Minibinder variants against a Bacillaceae transposase

The target is a putative transposase from Bacillaceae, or possibly one domain of it. Its site is a mostly helical surface with a leucine-rich center and acidic residues at the edges. All structures and outcomes here are computed predictions, not measurements.

Target sequence: MIIHLLLLLGLTSGMRFAEMVGLTREDFNFFNHTININKSWGYTNKMHEGFGPTKNEQSVRVIKMDKETMNEFKILFDTIPDNIHRLVFYSPLSKYKVVSNGYANKVLKELLTDLDIDPISVHGLRHTHASVLLYEGVSVYYVSRRLRHGDIETTLNTYTHVVKELEERDQMKTARVFERMLG

Starting design, a 68-residue helical minibinder: HMTIEEQIRAGAERRVRAYQARGLSPRLGEELRQRIIAIREKAEREGWPPFVWERHILLILLIVVERN

Backbone model:
């Protein structure tokens, strides 16, 4: 179902909801496994049906994606006909012709409840994406750039709980670096 | 009192049963079970906090449900 692919993409890309529903098929590069993020749909300051810019010029980006997520979208494009707007998350009966944020949040809440996982919102998938990357040792600098936070302080302030949780691990890493150098 | 291995298997079975009631095929249910077990075993070995392995389970679920 298209809604599950939107949730998957939110988790694996870190994209804002408006950026995801603004995607067209031409934004996907299945050879390089990248997505070009350059526009949004229906959630600009005017609240209209139609394409609009990303939040600001710094939000235009090309991101590298995992092969598994990209393959799911390749299957979708190979099996579902395109539409007049070329929208990936096209929903012709919805208010703005794309999957709604409210419906996405409803489906996500149901999935998480069934898994006995504390509920998060669709926007929370973006925070989860960043938190997992930081925990896995991806640099705060890269995470900030990938999410287009504007500056590194914003990323640090948002994910303070992850940084603090890693403190003991980082203390041990620090000691090992100098033990290795001196031994 | 259940071992951590038994707890991991029981948790995976609970989650799979919830989705089998929604029409998940037996083959995809087995795939889901095995992937949840693998993630929990890796989390136990590497000391992952719950927010990390819970998110990996969500990723696996989204992939498996899409295939069904």
């Amino acid at each position: 179902m298209i809604i599950h692919l939107l949730l998957l993409l939110g988790l694996t890309s870190g994209m804002r909801f408006a950026e995801m529903v603004g995607l067209t098929r031409e934004d996907f590069n299945f050879f390089n496994h990248t997505i070009n993020i350059n526009k949004s749909w229906g959630y600009t300051n005017k609240m209209h049906e139609g394409f609009g810019p990303t939040k600001n010029e710094q939000s235009v980006r090309v991101i590298k994606m995992d092969k598994e997520t990209m393959n799911e979208f390749k299957i979708l494009f190979d099996t579902i006909p395109d539409n007049i707007h070329r929208l990936v998350f096209y929903s012709p009966l919805s208010k703005y012709k794309v999957v709604s944020n409210g419906y996405a949040n409803k489906v996500l809440k149901e999935l998480l409840t069934d898994l006995d996982i504390d509920p998060i919102s669709v926007h929370g998938l973006r925070h989860t994406h960043a938190s997992v990357l930081l925990y896995e040792g991806v640099s705060v600098y890269y995470v900030s750039r990938r999410l287009r936070h504007g500056d590194i302080e914003t990323t640090l302030n948002t994910y303070t709980h992850v940084v603090k949780e890693l403190e003991e691990r980082d203390q041990m890493k620090t000691a090992r670096v100098f033990e290795r150098m001196l031994g | 009192h259940m071992t951590i291995e038994e707890q991991i298997r029981a948790g995976a079975e609970r989650r799979v049963r919830a989705y089998q009631a929604r029409g998940l095929s037996p083959r995809l249910g087995e795939e889901l079970r095995q992937r949840i077990i693998a993630i929990r075993e890796k989390a136990e070995r590497e000391g992952w906090p719950p927010f990390v392995w819970e998110r990996h389970i969500l990723l696996i679920l989204l992939i498996v449900v899409e295939r069904n």

The binder's third helix lies across target Leu7, Leu8, Leu11, Leu111 and Leu115. One end reaches target Thr128, Val132 and Tyr135, and the other approaches Glu72. The binder's first helix meets the edge around target Asp114. Each variant is compared with the working design, the best so far, which at first is the starting design.

The mutation L62E changes a third-helix leucine that rests against target Leu7 and Leu8. The variant is a far poorer predicted binder and is set aside. It has no reliably modelled placement on the target, probably because burying a carboxylate among leucines is costly.

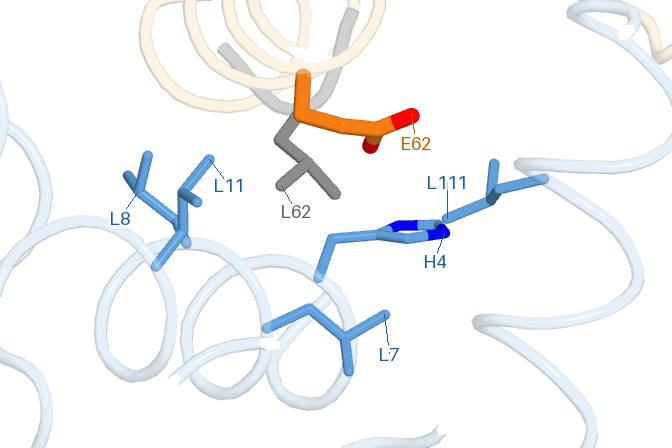
L62E laid onto the earlier design's pose, with the old side chain gray, the new one orange, and target His4, Leu7, Leu8, Leu11 and Leu111 blue. Here and below, any dashes link polar atoms that lie close in one sampled model; only those that persist from model to model count as bonds in the text.

Near the end of the same helix, E66S replaces a glutamate that hydrogen-bonds to the backbone of target Met1, touches Leu5 and lies near Glu72. This gives a better predicted binder, which becomes the working design. Ser66 keeps only the Leu5 contact. Elsewhere, binder Arg35 gains a salt bridge to target Glu68 and binder Arg67 settles against Glu72, while binder Arg55 loses its hydrogen bond to Thr128. Relief of repulsion between the glutamates is the likely benefit.

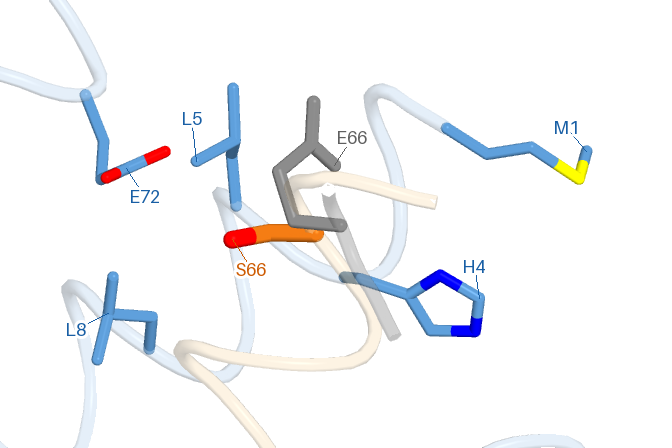
E66S beside target Met1, Leu5 and Glu72.

In the first helix, R22I puts isoleucine in place of an arginine that forms a salt bridge with target Asp114. The result is a far poorer predicted binder, so Arg22 stays. The model finds no convincing bound arrangement, suggesting that the charge pair helps position this helix.

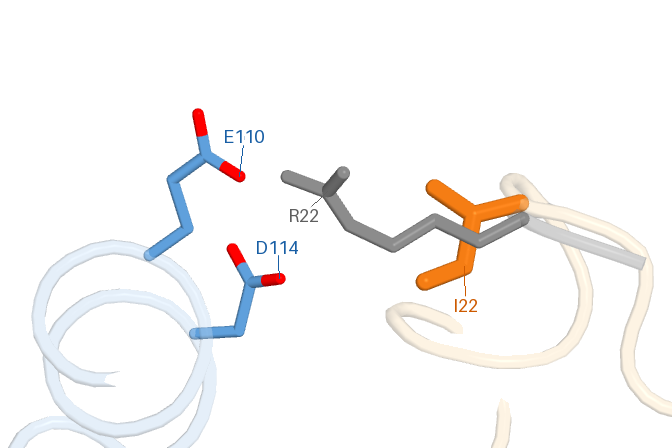
R22I with target Glu110 and Asp114.

L62V shortens the binder leucine that contacts target Leu7 and Leu8. This variant is a far poorer predicted binder and is dropped. Val62 still touches both leucines and adds target Leu11, and binder Phe51 picks up target His161, so the contacts do not explain the loss. A shorter, beta-branched side chain may fill the space less well and suit the helix less.

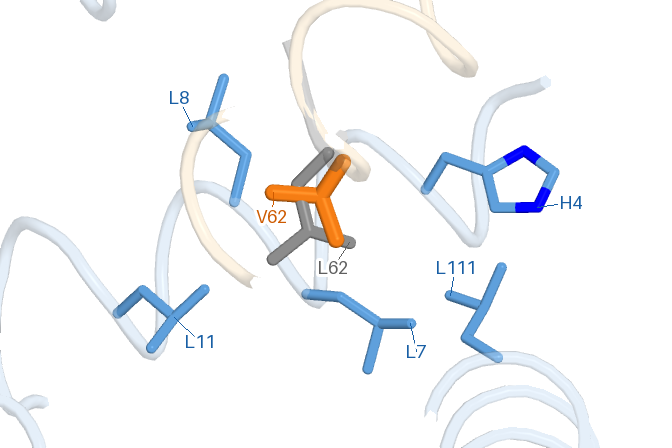
L62V among target Leu7, Leu8, Leu11 and Leu111.

R55F exchanges a third-helix arginine, lying against target Thr128 and Val132, for phenylalanine. A far better predicted binder results, and the mutation is carried forward. Phe55 keeps both contacts and reaches target Leu11. Binder Phe51 gains contact with target Ser131 and Val132, and binder Leu62 with His4, though the Arg35 salt bridge to target Glu68 lapses. An aromatic ring probably suits this largely nonpolar patch better than a charge with no acidic partner.

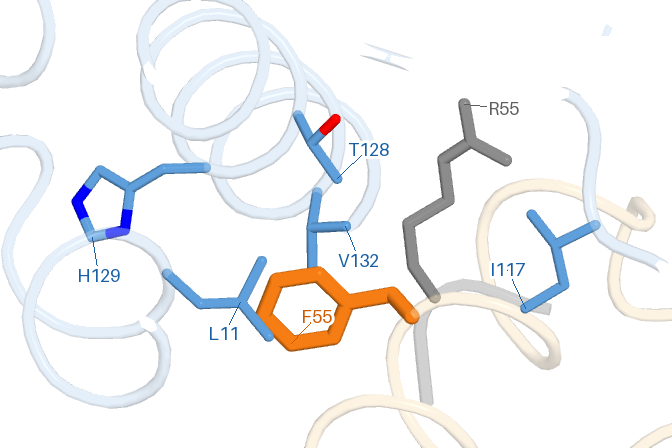
R55F facing target Leu11, Thr128 and Val132.

One turn along, L59K substitutes lysine for a leucine that touches target Leu11. The variant is a better predicted binder and takes over as the working design. Lys59 lies along target Thr12 and forms salt bridges with Asp66 and Glu68. Binder Arg35 pairs with Glu68 again, and binder Ile63 meets target Glu68 and Glu72. The position seems to border the acidic edge, within reach of a long, positive side chain.

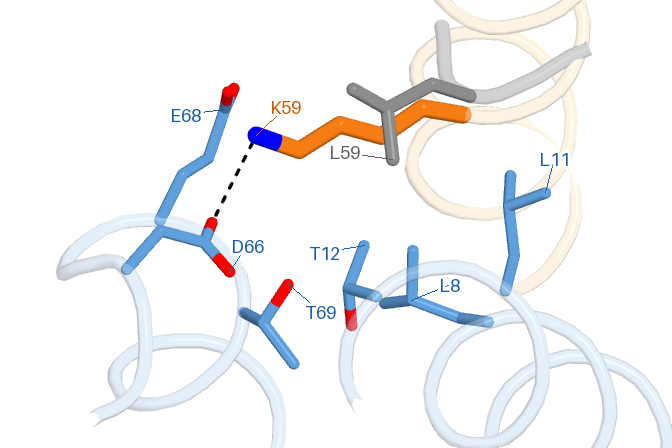
L59K with target Leu11, Thr12, Asp66 and Glu68.

L61A trims a third-helix leucine that sits against target Leu111 and Leu115. Predicted binding is about the same, and the working design is unchanged. Ala61 touches only Leu115, but binder Leu58 now reaches target Leu111, which may compensate.

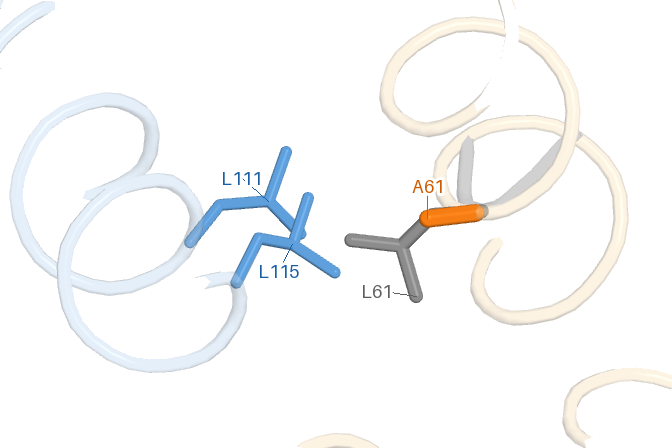
L61A next to target Leu111 and Leu115.

The next variant combines Y19L with L61A. In the first helix, Tyr19 hydrogen-bonds to the backbone of target Leu111 and contacts Leu111, Asp114 and Leu115, while binder Leu61 touches the same leucines. The pair makes a better predicted binder, and both mutations are kept. Leu19 contacts target Leu111 and Asp114 without the hydrogen bond, and Ala61 contacts Leu115. Binder Leu58 and Leu62 now reach Leu111, and binder Arg22 lies against Asp114. Smaller side chains may let the helices settle closer to the target. Since L61A alone changes little, Y19L appears necessary for the gain, but whether it would suffice alone is untested.

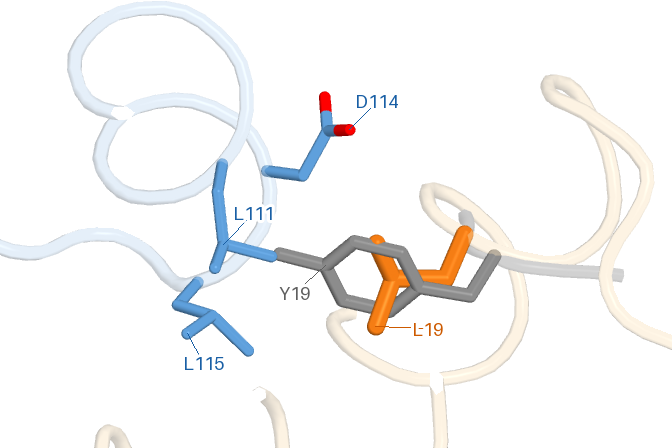
Y19L with target Leu111, Asp114 and Leu115.

S66A removes the hydroxyl from the binder serine that touches target Leu5. The variant is neither a better nor a poorer predicted binder, so Ser66 remains. Ala66 keeps that contact, and its backbone hydrogen-bonds to that of target Met1. The hydroxyl appears dispensable.

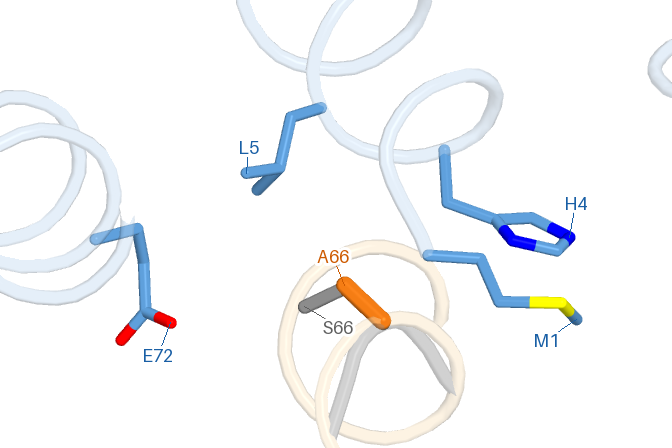
S66A near target Met1, His4, Leu5 and Glu72.

S66V places a branched, nonpolar side chain at the same contact with target Leu5. It yields a comparable predicted binder and is not adopted. Val66 touches target His4 as well as Leu5, while binder Ile57 loses target Leu115. The similar showing of serine, alanine and valine supports the idea that what matters here is removing the negative charge.

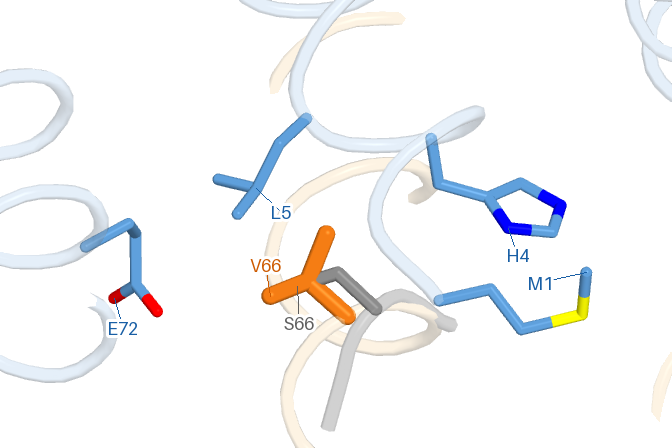
V66 from the S66V mutation, shown with target Met1, His4, Leu5 and Glu72.

In the second helix, R35Y replaces the arginine paired with target Glu68. The prediction hardly moves, and Arg35 is retained. Tyr35 makes no consistent contact with the target, and binder Ile63 also loses Glu68. This salt bridge seems optional, perhaps because binder Lys59 already engages the same glutamate.

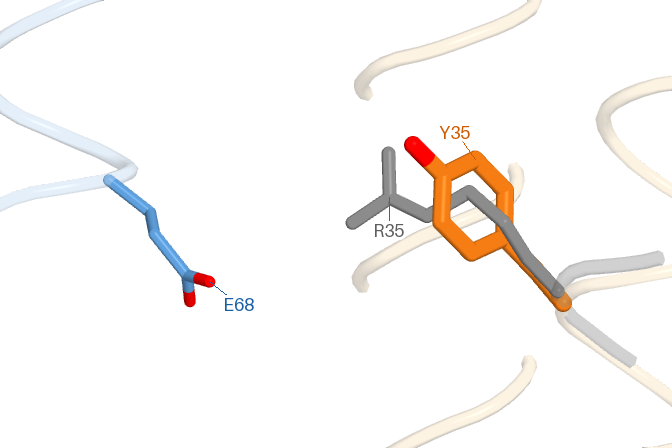
R35Y and target Glu68.

R22K changes the binder arginine that leans on target Asp114 and pairs with its charge. As a predicted binder the variant is about level with the working design, which stands. Lys22 preserves both interactions. Set beside R22I, this suggests that the position needs a positive charge and that either basic residue can supply it.

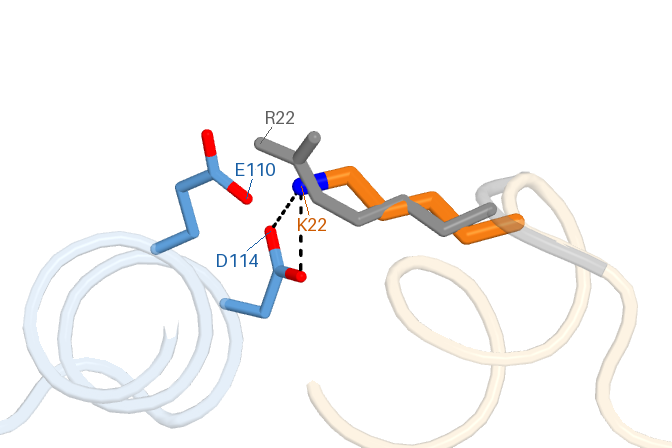
R22K beside target Glu110 and Asp114.

R14K and E54V come together. First-helix Arg14 forms a salt bridge with target Asp116, and third-helix Glu54 rests on target Ile117. Predicted binding is essentially unchanged, and neither mutation is kept. Lys14 only grazes Asp116, Val54 maintains the Ile117 contact, and binder Ile57 loses target Leu115. Neither original side chain looks essential, although opposing effects could cancel.

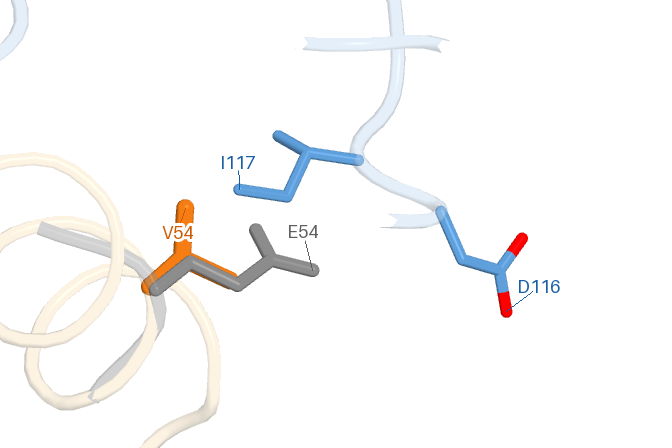
E54V with target Asp116 and Ile117.

E54Q neutralizes that same binder glutamate against target Ile117. The outcome is a similar predicted binder, so Glu54 stays. Gln54 still touches Ile117, a contact that apparently does not depend on charge.

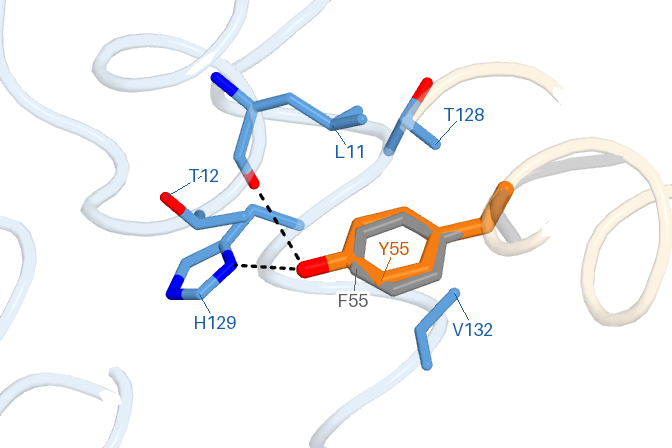
E54Q alongside target Asp116 and Ile117.

F55Y adds a hydroxyl to the binder ring that contacts target Leu11, Thr128 and Val132. There is no clear difference in predicted binding, and the working design keeps Phe55. Tyr55 holds those contacts and adds hydrogen bonds to target His129 and the backbone of Leu11. These may only repay the cost of taking the hydroxyl out of water, leaving the ring as the useful feature.

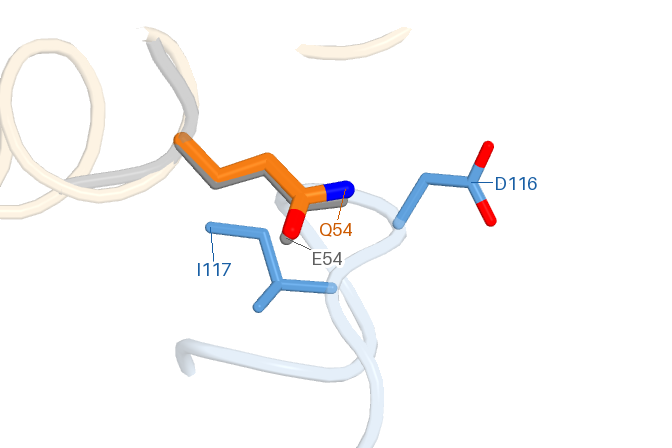
F55Y among target Leu11, Thr128, His129 and Val132.

At the start of the third helix, F51L replaces a ring that spans target Ser131, Val132, Tyr135 and Val162. The variant is about as good a predicted binder and is not carried forward. Leu51 retains only Ser131 and Val132. Binder Phe55 loses target Thr128, while binder Arg22 gains target Glu110. The contacts do not clearly explain why the smaller footprint is tolerated.

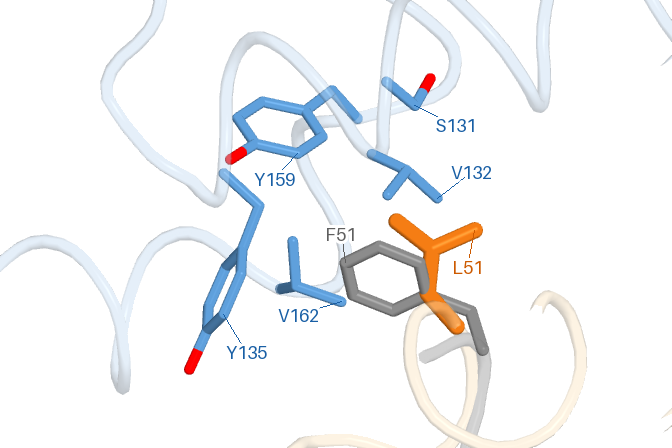
F51L with target Ser131, Val132, Tyr135 and Val162.

The best design overall carries Y19L, R55F, L59K, L61A and E66S. It is a far better predicted binder than the starting design, and its interface is modelled with confidence.

Final sequence: HMTIEEQIRAGAERRVRALQARGLSPRLGEELRQRIIAIREKAEREGWPPFVWEFHILKIALIVVSRN

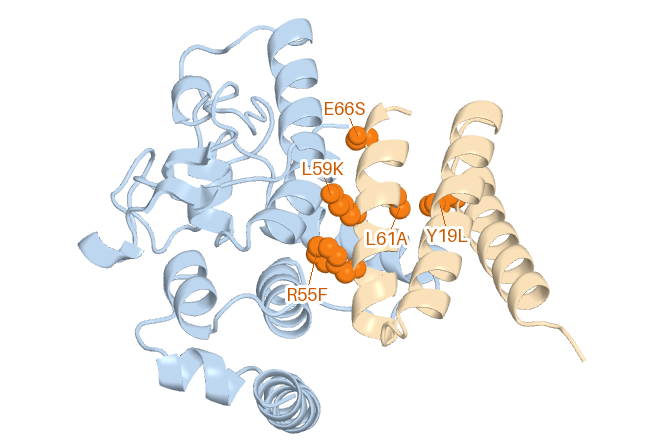
The whole final complex, with the target pale blue, the binder pale orange and the side chains that differ from the start as orange spheres.

Against this target, the predictions favor a nonpolar helix face flanked by positive charges. At the center they favor leucine at binder position 62, against target Leu7 and Leu8, and phenylalanine or tyrosine at 55, against target Leu11, Thr128 and Val132. Leucine at 19 together with alanine at 61 suits the surface around target Leu111 and Leu115. At the edges, they favor arginine or lysine at 22 for target Asp114, and lysine at 59 for target Asp66 and Glu68.

Binder position 66 does well with a small, uncharged residue, while 14, 35, 51 and 54 tolerate the substitutions tried. The predictions argue against glutamate or valine at 62, losing the positive charge at 22, and placing an acidic side chain at 66 beside target Glu72.